# Designing a minibinder against a SpoU-type methyltransferase

A tyrosine at the start of a proline-rich C-terminal tail is the landmark of this site on a tRNA/rRNA methyltransferase SpoU type domain-containing protein from Myxococcia. The binder is a 64-residue helical miniprotein.

Target sequence: MPLRPRPDRHVFPTLPRRPIRMVLDGVSYLPNIGTMFRLCDAFRVERLYVCGYDLEPHRRRLLSAAAGTVGWVPWESRPDALGVVRESREAGYTVAAIELAEGSVAPESMRTDAPMCLVIGAERHGVSAEVLSLADQLVEIPSDGFGGSINLTTAAAIVLYAASRGYPLPPDP

Starting binder: MRREEKLEYIRYWVRFLEEQLRKGLISPAHFAFQFAMLVAKYAELIGDEEAARRELEEVRRASR

The two are predicted to dock like this:
Amino acid sequence: MPLRPRPDRHVFPTLPRRPIRMVLDGVSYLPNIGTMFRLCDAFRVERLYVCGYDLEPHRRRLLSAAAGTVGWVPWESRPDALGVVRESREAGYTVAAIELAEGSVAPESMRTDAPMCLVIGAERHGVSAEVLSLADQLVEIPSDGFGGSINLTTAAAIVLYAASRGYPLPPDP
Amino acid sequence: MRREEKLEYIRYWVRFLEEQLRKGLISPAHFAFQFAMLVAKYAELIGDEEAARRELEEVRRASR
């Protein structure tokens, strides 16, 4: 099958985005951040928040790691994830944290009846305790394997795909 | 992208959501929050929240 035509690069930034905020809580490894930009582009999320890491000194390297998506994915650096989560709750978003925890749900079982603030933490520390205390749902990828945890960008991709199914976008006109 | 094209995309999105709601593919709660967000975006573009709500409610009625 032929590849689907892509929109004009000047039009694409103005097309609709899913009401999903993607929040990186303490993620500082640039290749992972670059991949997150590419995922936020692919699933057309509302905005990417990079919390606890100042991206401005690394903008050139970020452009390379993100394959240019920095130019049209809405994003901002924030001092911490807690502020973003609090603002999002005030704006009517429900908070979903990707975390291995009791009471978690599988990605396909997330509630999607409100705009979503989706949080993922650094691989060593996970989502901060203060943010977890404000989460309305905890999302865990079921794993039947023996190995250690999966990469955070792989986990994010699985969860974002599942979330995207609950927030449909109109077909291109 | 010109402002009128952005407004037309929002109207298109409202029609899409109304169809999804009619088919039972999204809940009324899901529709309500999406519609409110689209009204807010439309209002930002035209500078008038009441007019934005009125215009998008008319798009809804025409879609039913």

All structures and binding effects described here are predictions, not measurements.

Binder helix 1 lies along the target's tail, P168 to P173, and its N-terminal segment. Helix 2 meets target P19, T112 to P115, and the landmark Y167. Each variant is built on the template, the best design so far. Residues belong to the binder unless marked as the target's.

## M1Y/W13A/F33W

M1 touches target V11, W13 covers target P16, L169 and P170, and F33 sits among target P19, D113 to P115 and Y167. Against the template, these changes are predicted to leave a far poorer binder. No reliable pose emerges, so the cause cannot be located.

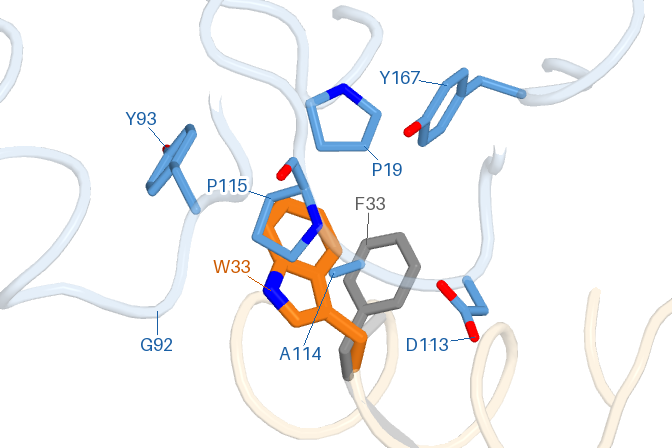
F33W overlaid on the earlier pose near target P19, P115 and Y167, with the old side chain gray, the new one orange and target residues blue. These views use one predicted model apiece and draw its polar contacts as dashes; the description keeps to bonds found in a majority of the models.

## M1Q/K6R/F33R

M1 and K6 rest on target V11 and T14, and F33 lies between target P19 and Y167. Following these changes, the binder is expected to hold far less tightly. Its placement is uncertain; putting a charge into the largely nonpolar surroundings of F33 may be costly.

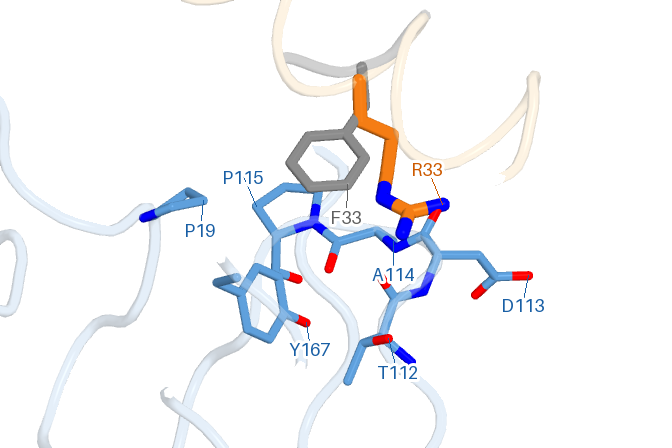
F33R overlaid on the earlier pose near target P19, D113 and Y167.

## Y9W/Q20I/M37K

Y9 lies against target L15, P16 and P173, Q20 grazes target P168, and M37 meets target P19. This variant is one to drop, with much weaker predicted binding. Without a dependable complex, extra bulk at 9 and charge at 37 are only suspects.

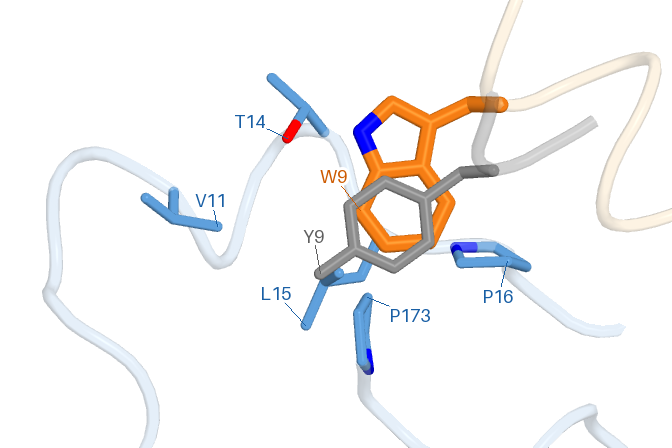
Y9W beside target L15, P16 and P173.

## K6F/F33E/M37E

K6 contacts target T14, while F33 and M37 share target P19. The set is predicted to underperform the template badly, and yields no trustworthy pose. Carboxylates plausibly make poor replacements for nonpolar packing, especially near acidic target E46 and D113.

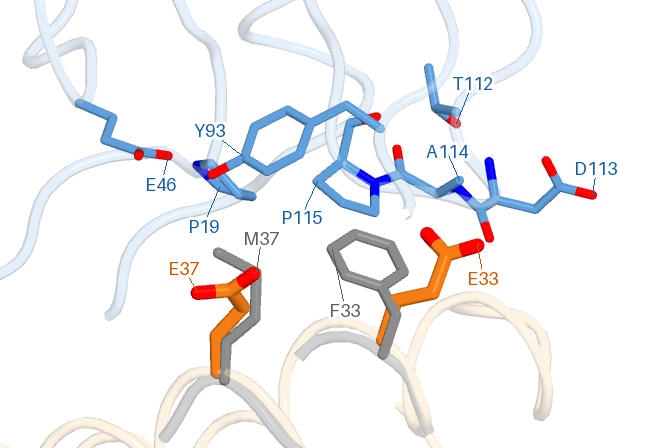
F33E/M37E overlaid on the earlier pose near target P19, E46 and D113.

## H30P/Q34Y

H30 hydrogen-bonds to the target's T112 backbone and leans on target Y167; Q34 touches target P19. The pair enhances computed affinity and becomes the template.

The pose shifts. P30 nestles against target D113, A114 and Y167. Y34 spans target P16, R18, P19, Y167 and L169, and hydrogen-bonds to the target backbone at Y167 and P168. F33, M37 and K41 gain target E46, P16 and T14, respectively. Tyrosine probably helps by bridging the target's N-terminal segment and tail, while proline suits a helix's first turn, but their contributions are not separated.

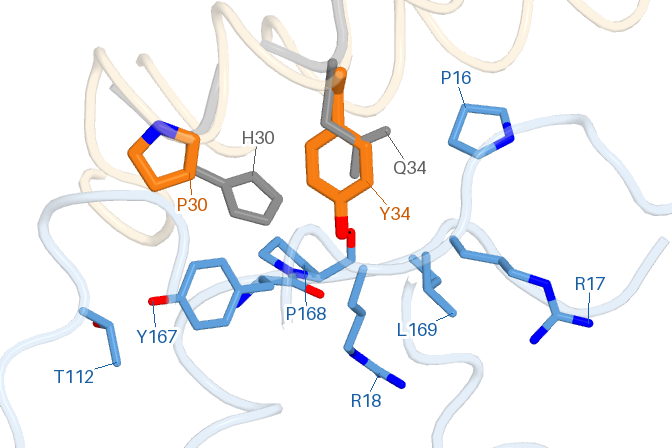
H30P/Q34Y near target P16, R18, Y167 and P168, with the old binder overlaid on the new pose.

## E5W/L38W

E5 has no persistent target contact, and L38 touches target P16. Relative to the new template, the variant is predicted to be a far poorer binder. No convincing pose remains; tryptophan may be too large at 38, though either change could be responsible.

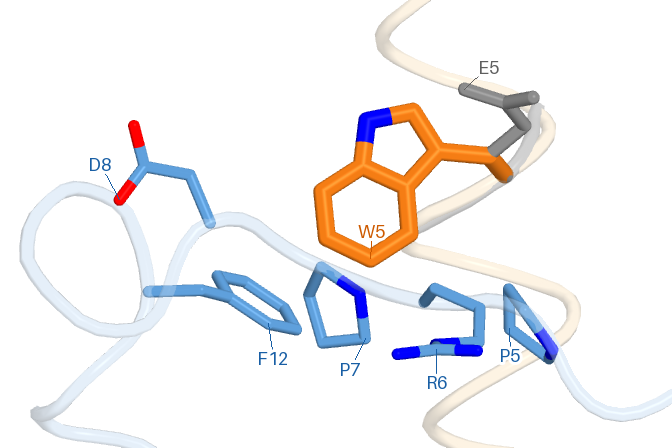
E5W overlaid on the earlier pose near target R6, P7 and F12.

## K6E/I26N/Y34E

K6 now lacks a steady partner, I26 rests on target P168, and Y34 bridges target P19 and the tail. With these changes, binding is expected to be far weaker, and the binder has no settled placement. Losing the tyrosine's ring and hydroxyl is a likely cause, perhaps compounded by polarity at 26.

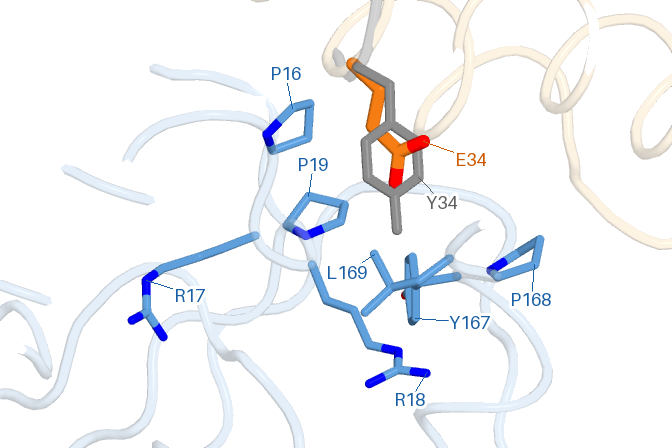
Y34E overlaid on the earlier pose near target P19, Y167 and P168.

## S27L/A29S

S27 contacts target D113, and A29 skims target D113 to P115. This variant is dropped, as it is predicted to bind worse. Both new residues keep those contacts, but F33, Y34 and K41 lose target E46, P16 and T14, respectively. The local contacts do not explain why.

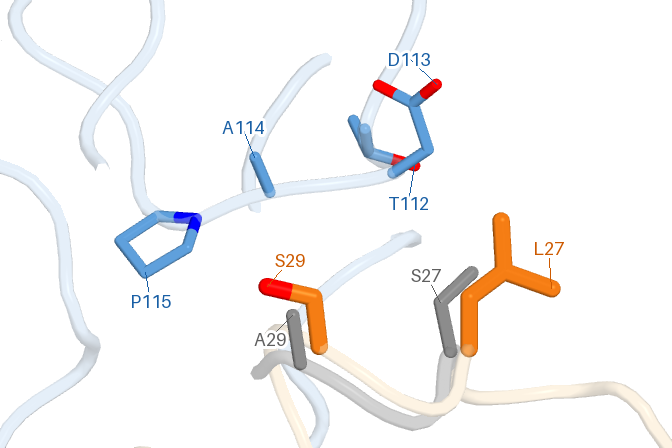
S27L/A29S beside target T112, D113, A114 and P115.

## K6M/L25Y

K6 has no lasting contact, and L25 only brushes target R165, G166 and P168. The set roughly matches the template in the predictions and is not kept. M6 grazes target V11 and T14, while Y25 stays as peripheral as leucine. Both seem too loosely engaged to add much.

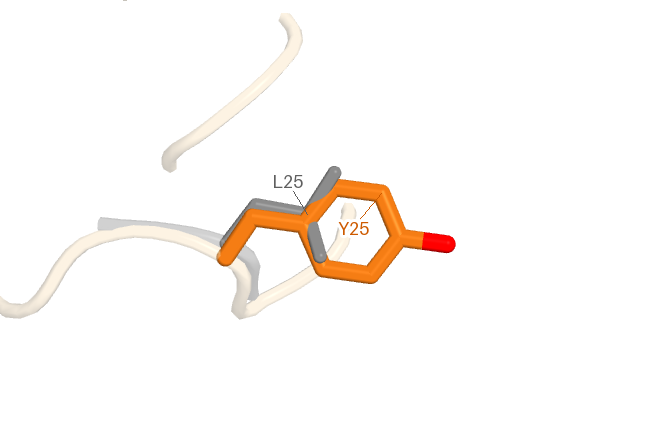
L25Y, with no target residue close enough to be drawn.

## Y12W/A29T

Y12 lies on target P170, and A29 lightly touches target D113 to P115. The pair sharply reduces computed affinity. W12 reaches target P170 and P171, T29 presses on target A114, and Y34 loses target P16. The contacts hardly explain so large a fall, although β-branched threonine is less comfortable in a helix than alanine.

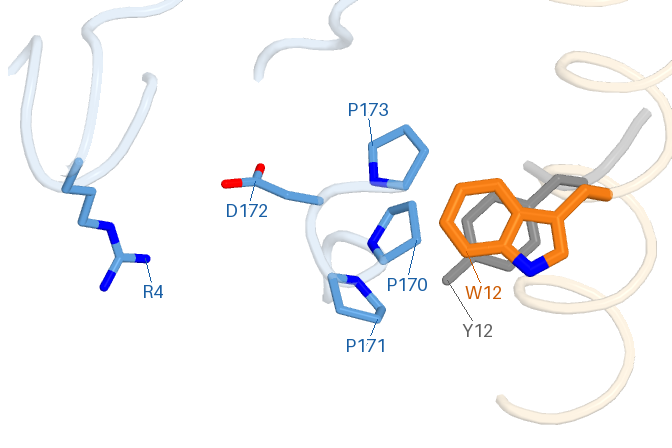
Y12W beside target P170, P171 and P173.

## F16W/I26L

F16 covers target P168 to P171, and I26 meets target P168. These changes are predicted to give a better binder, and both enter the template. W16 and L26 keep the same partners, while Y34 loses target P16, so that loss need not be harmful. The broader indole may cover the proline rings more fully, though leucine's shape could also contribute.

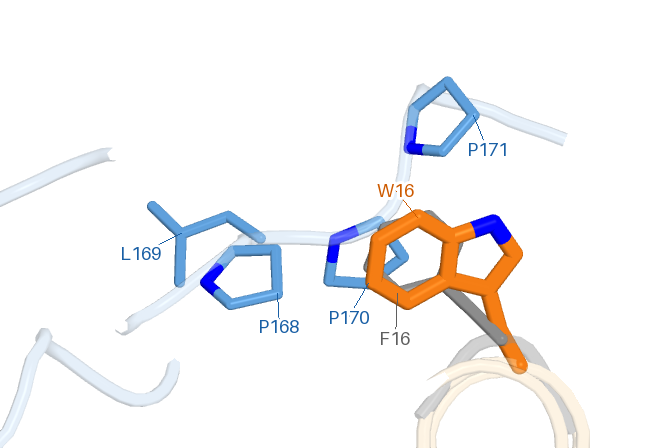
F16W against target P168, L169, P170 and P171.

## Y9F/W16M

Y9 contacts target L15 and P173, and W16 covers target P168 to P171. The resulting binder is expected to hold far less tightly, and no credible pose forms. Flexible methionine probably cannot replace a flat ring on these prolines, but the missing hydroxyl at 9 may matter too.

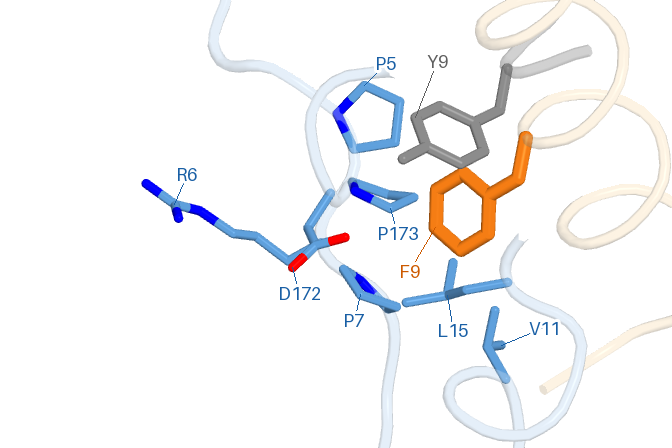
Y9F near target L15, D172 and P173.

## Y12F/Q20F

In this template, Y12 touches target P170 and P173 and hydrogen-bonds to the target's P171 backbone; Q20 skims target P168. The variant is set aside for weaker predicted binding. F12 contacts only target P171, while F20 settles on target P168. That added packing may not repay the lost hydrogen bond.

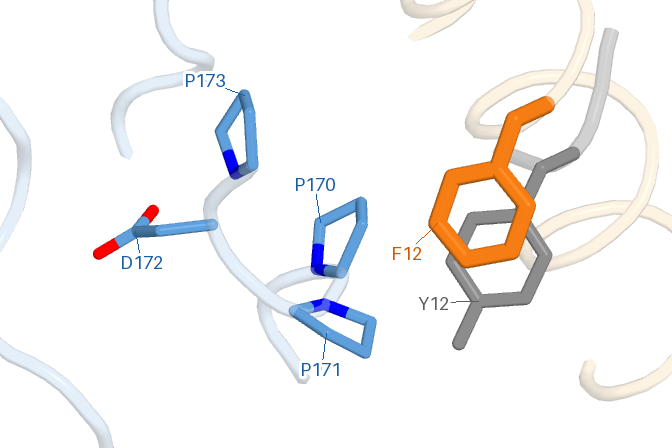
Y12F beside target P170, P171 and P173.

## R3K/W13A/M37Q

R3 makes no sustained target contact, W13 covers target P16, L169 and P170, and M37 touches target P16. The set is predicted to outperform the template and replaces it.

K3 stays out of the interface, and A13 touches only target P170. Q37 keeps target P16 and adds a hydrogen bond to the target's R17 backbone. Y12 gives up target P170, P173 and its hydrogen bond to target P171, a bond Y9 now makes instead. M1 gains target P173, and K6 bonds to the target's H10 backbone.

Less bulk at 13 may let helix 1 reseat. W13A also appeared in the unsuccessful M1Y/W13A/F33W, so its value may depend on the surrounding residues.

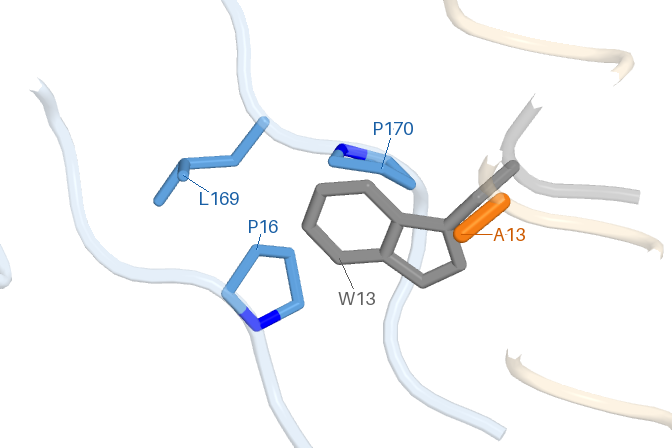
W13A near target P16, L169 and P170.

## W16F/P30N/Y34Q

W16 covers target P168 to P171, P30 sits against target D113 to P115 and Y167, and Y34 bridges target P19 and the tail. The combination greatly reduces computed affinity.

F16 keeps its partners, and N30 bonds to the target's T112 backbone while touching target A114 and Y167. Q34 retains only target P19. Elsewhere, gains such as an S27 hydrogen bond to target D113 accompany losses at K6, I10 and L17. Removal of the Y34 bridge is the most evident explanation, though it is not isolated.

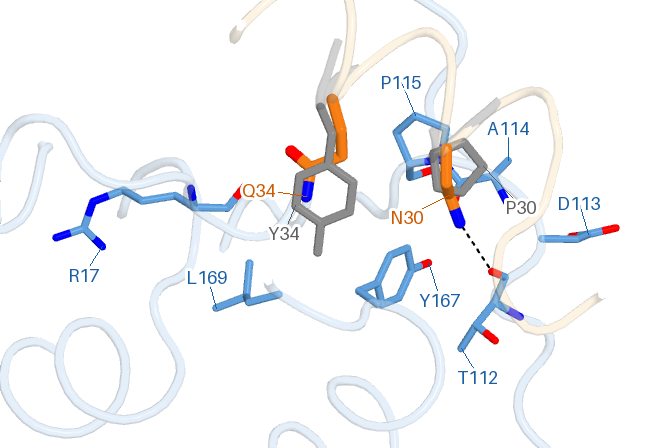
P30N/Y34Q near target T112, A114, Y167 and L169.

## S27K/F33Y

S27 touches target D113, and F33 rests on target P19 and E46. Predicted binding is essentially unchanged, so the template stays. K27 still contacts target D113, Y33 adds a hydrogen bond to target E46, and P30 loses target P115. The new bond may merely replace bonds to water.

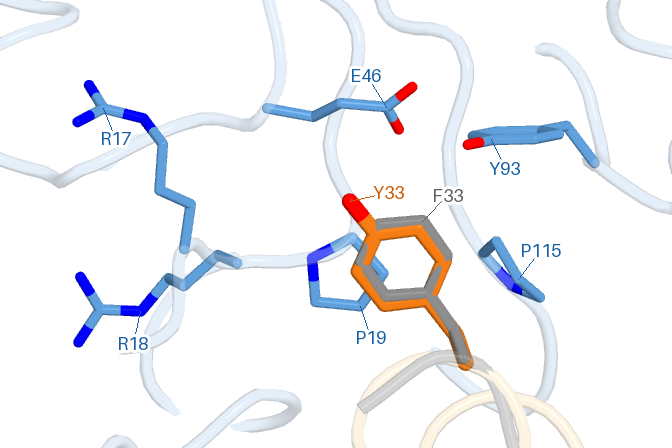
F33Y near target P19, E46 and Y93.

## The resulting design

The best design carries R3K/W13A/F16W/I26L/H30P/Q34Y/M37Q. It has a confidently modelled interface and is predicted to bind far better than the starting binder.

Final binder: MRKEEKLEYIRYAVRWLEEQLRKGLLSPAPFAFYFAQLVAKYAELIGDEEAARRELEEVRRASR

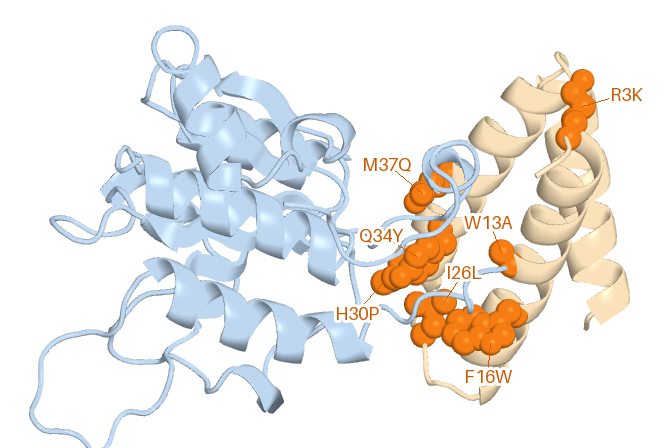
The final complex, with the target pale blue, the binder pale orange and side chains that differ from the start as orange spheres.

## What this target wants from a binder

The predictions favor aromatic rings against the target's prolines, supported by hydrogen bonds to its exposed backbone. Tyrosine at 34 links target P16 to P19 with the tail at Y167 and P168. Tryptophan at 16 covers target P168 to P171, flanked by nonpolar L26, and Y9 holds the tail's end. Position 33 takes phenylalanine or tyrosine against target P19 and E46.

Around these anchors, the models favor compact proline at 30 against target A114 and Y167, small alanine at 13, and neutral glutamine at 37 to reach the target's R17 backbone.

They argue against charge at 33, 34 or 37, losing the ring at 16 or 34, and replacing A29 with serine or threonine. Extra bulk is no general remedy, since tryptophan at 5, 9, 12, 33 or 38 appears only in much weaker predicted binders. Every variant combines changes, so these preferences are inferences about individual positions.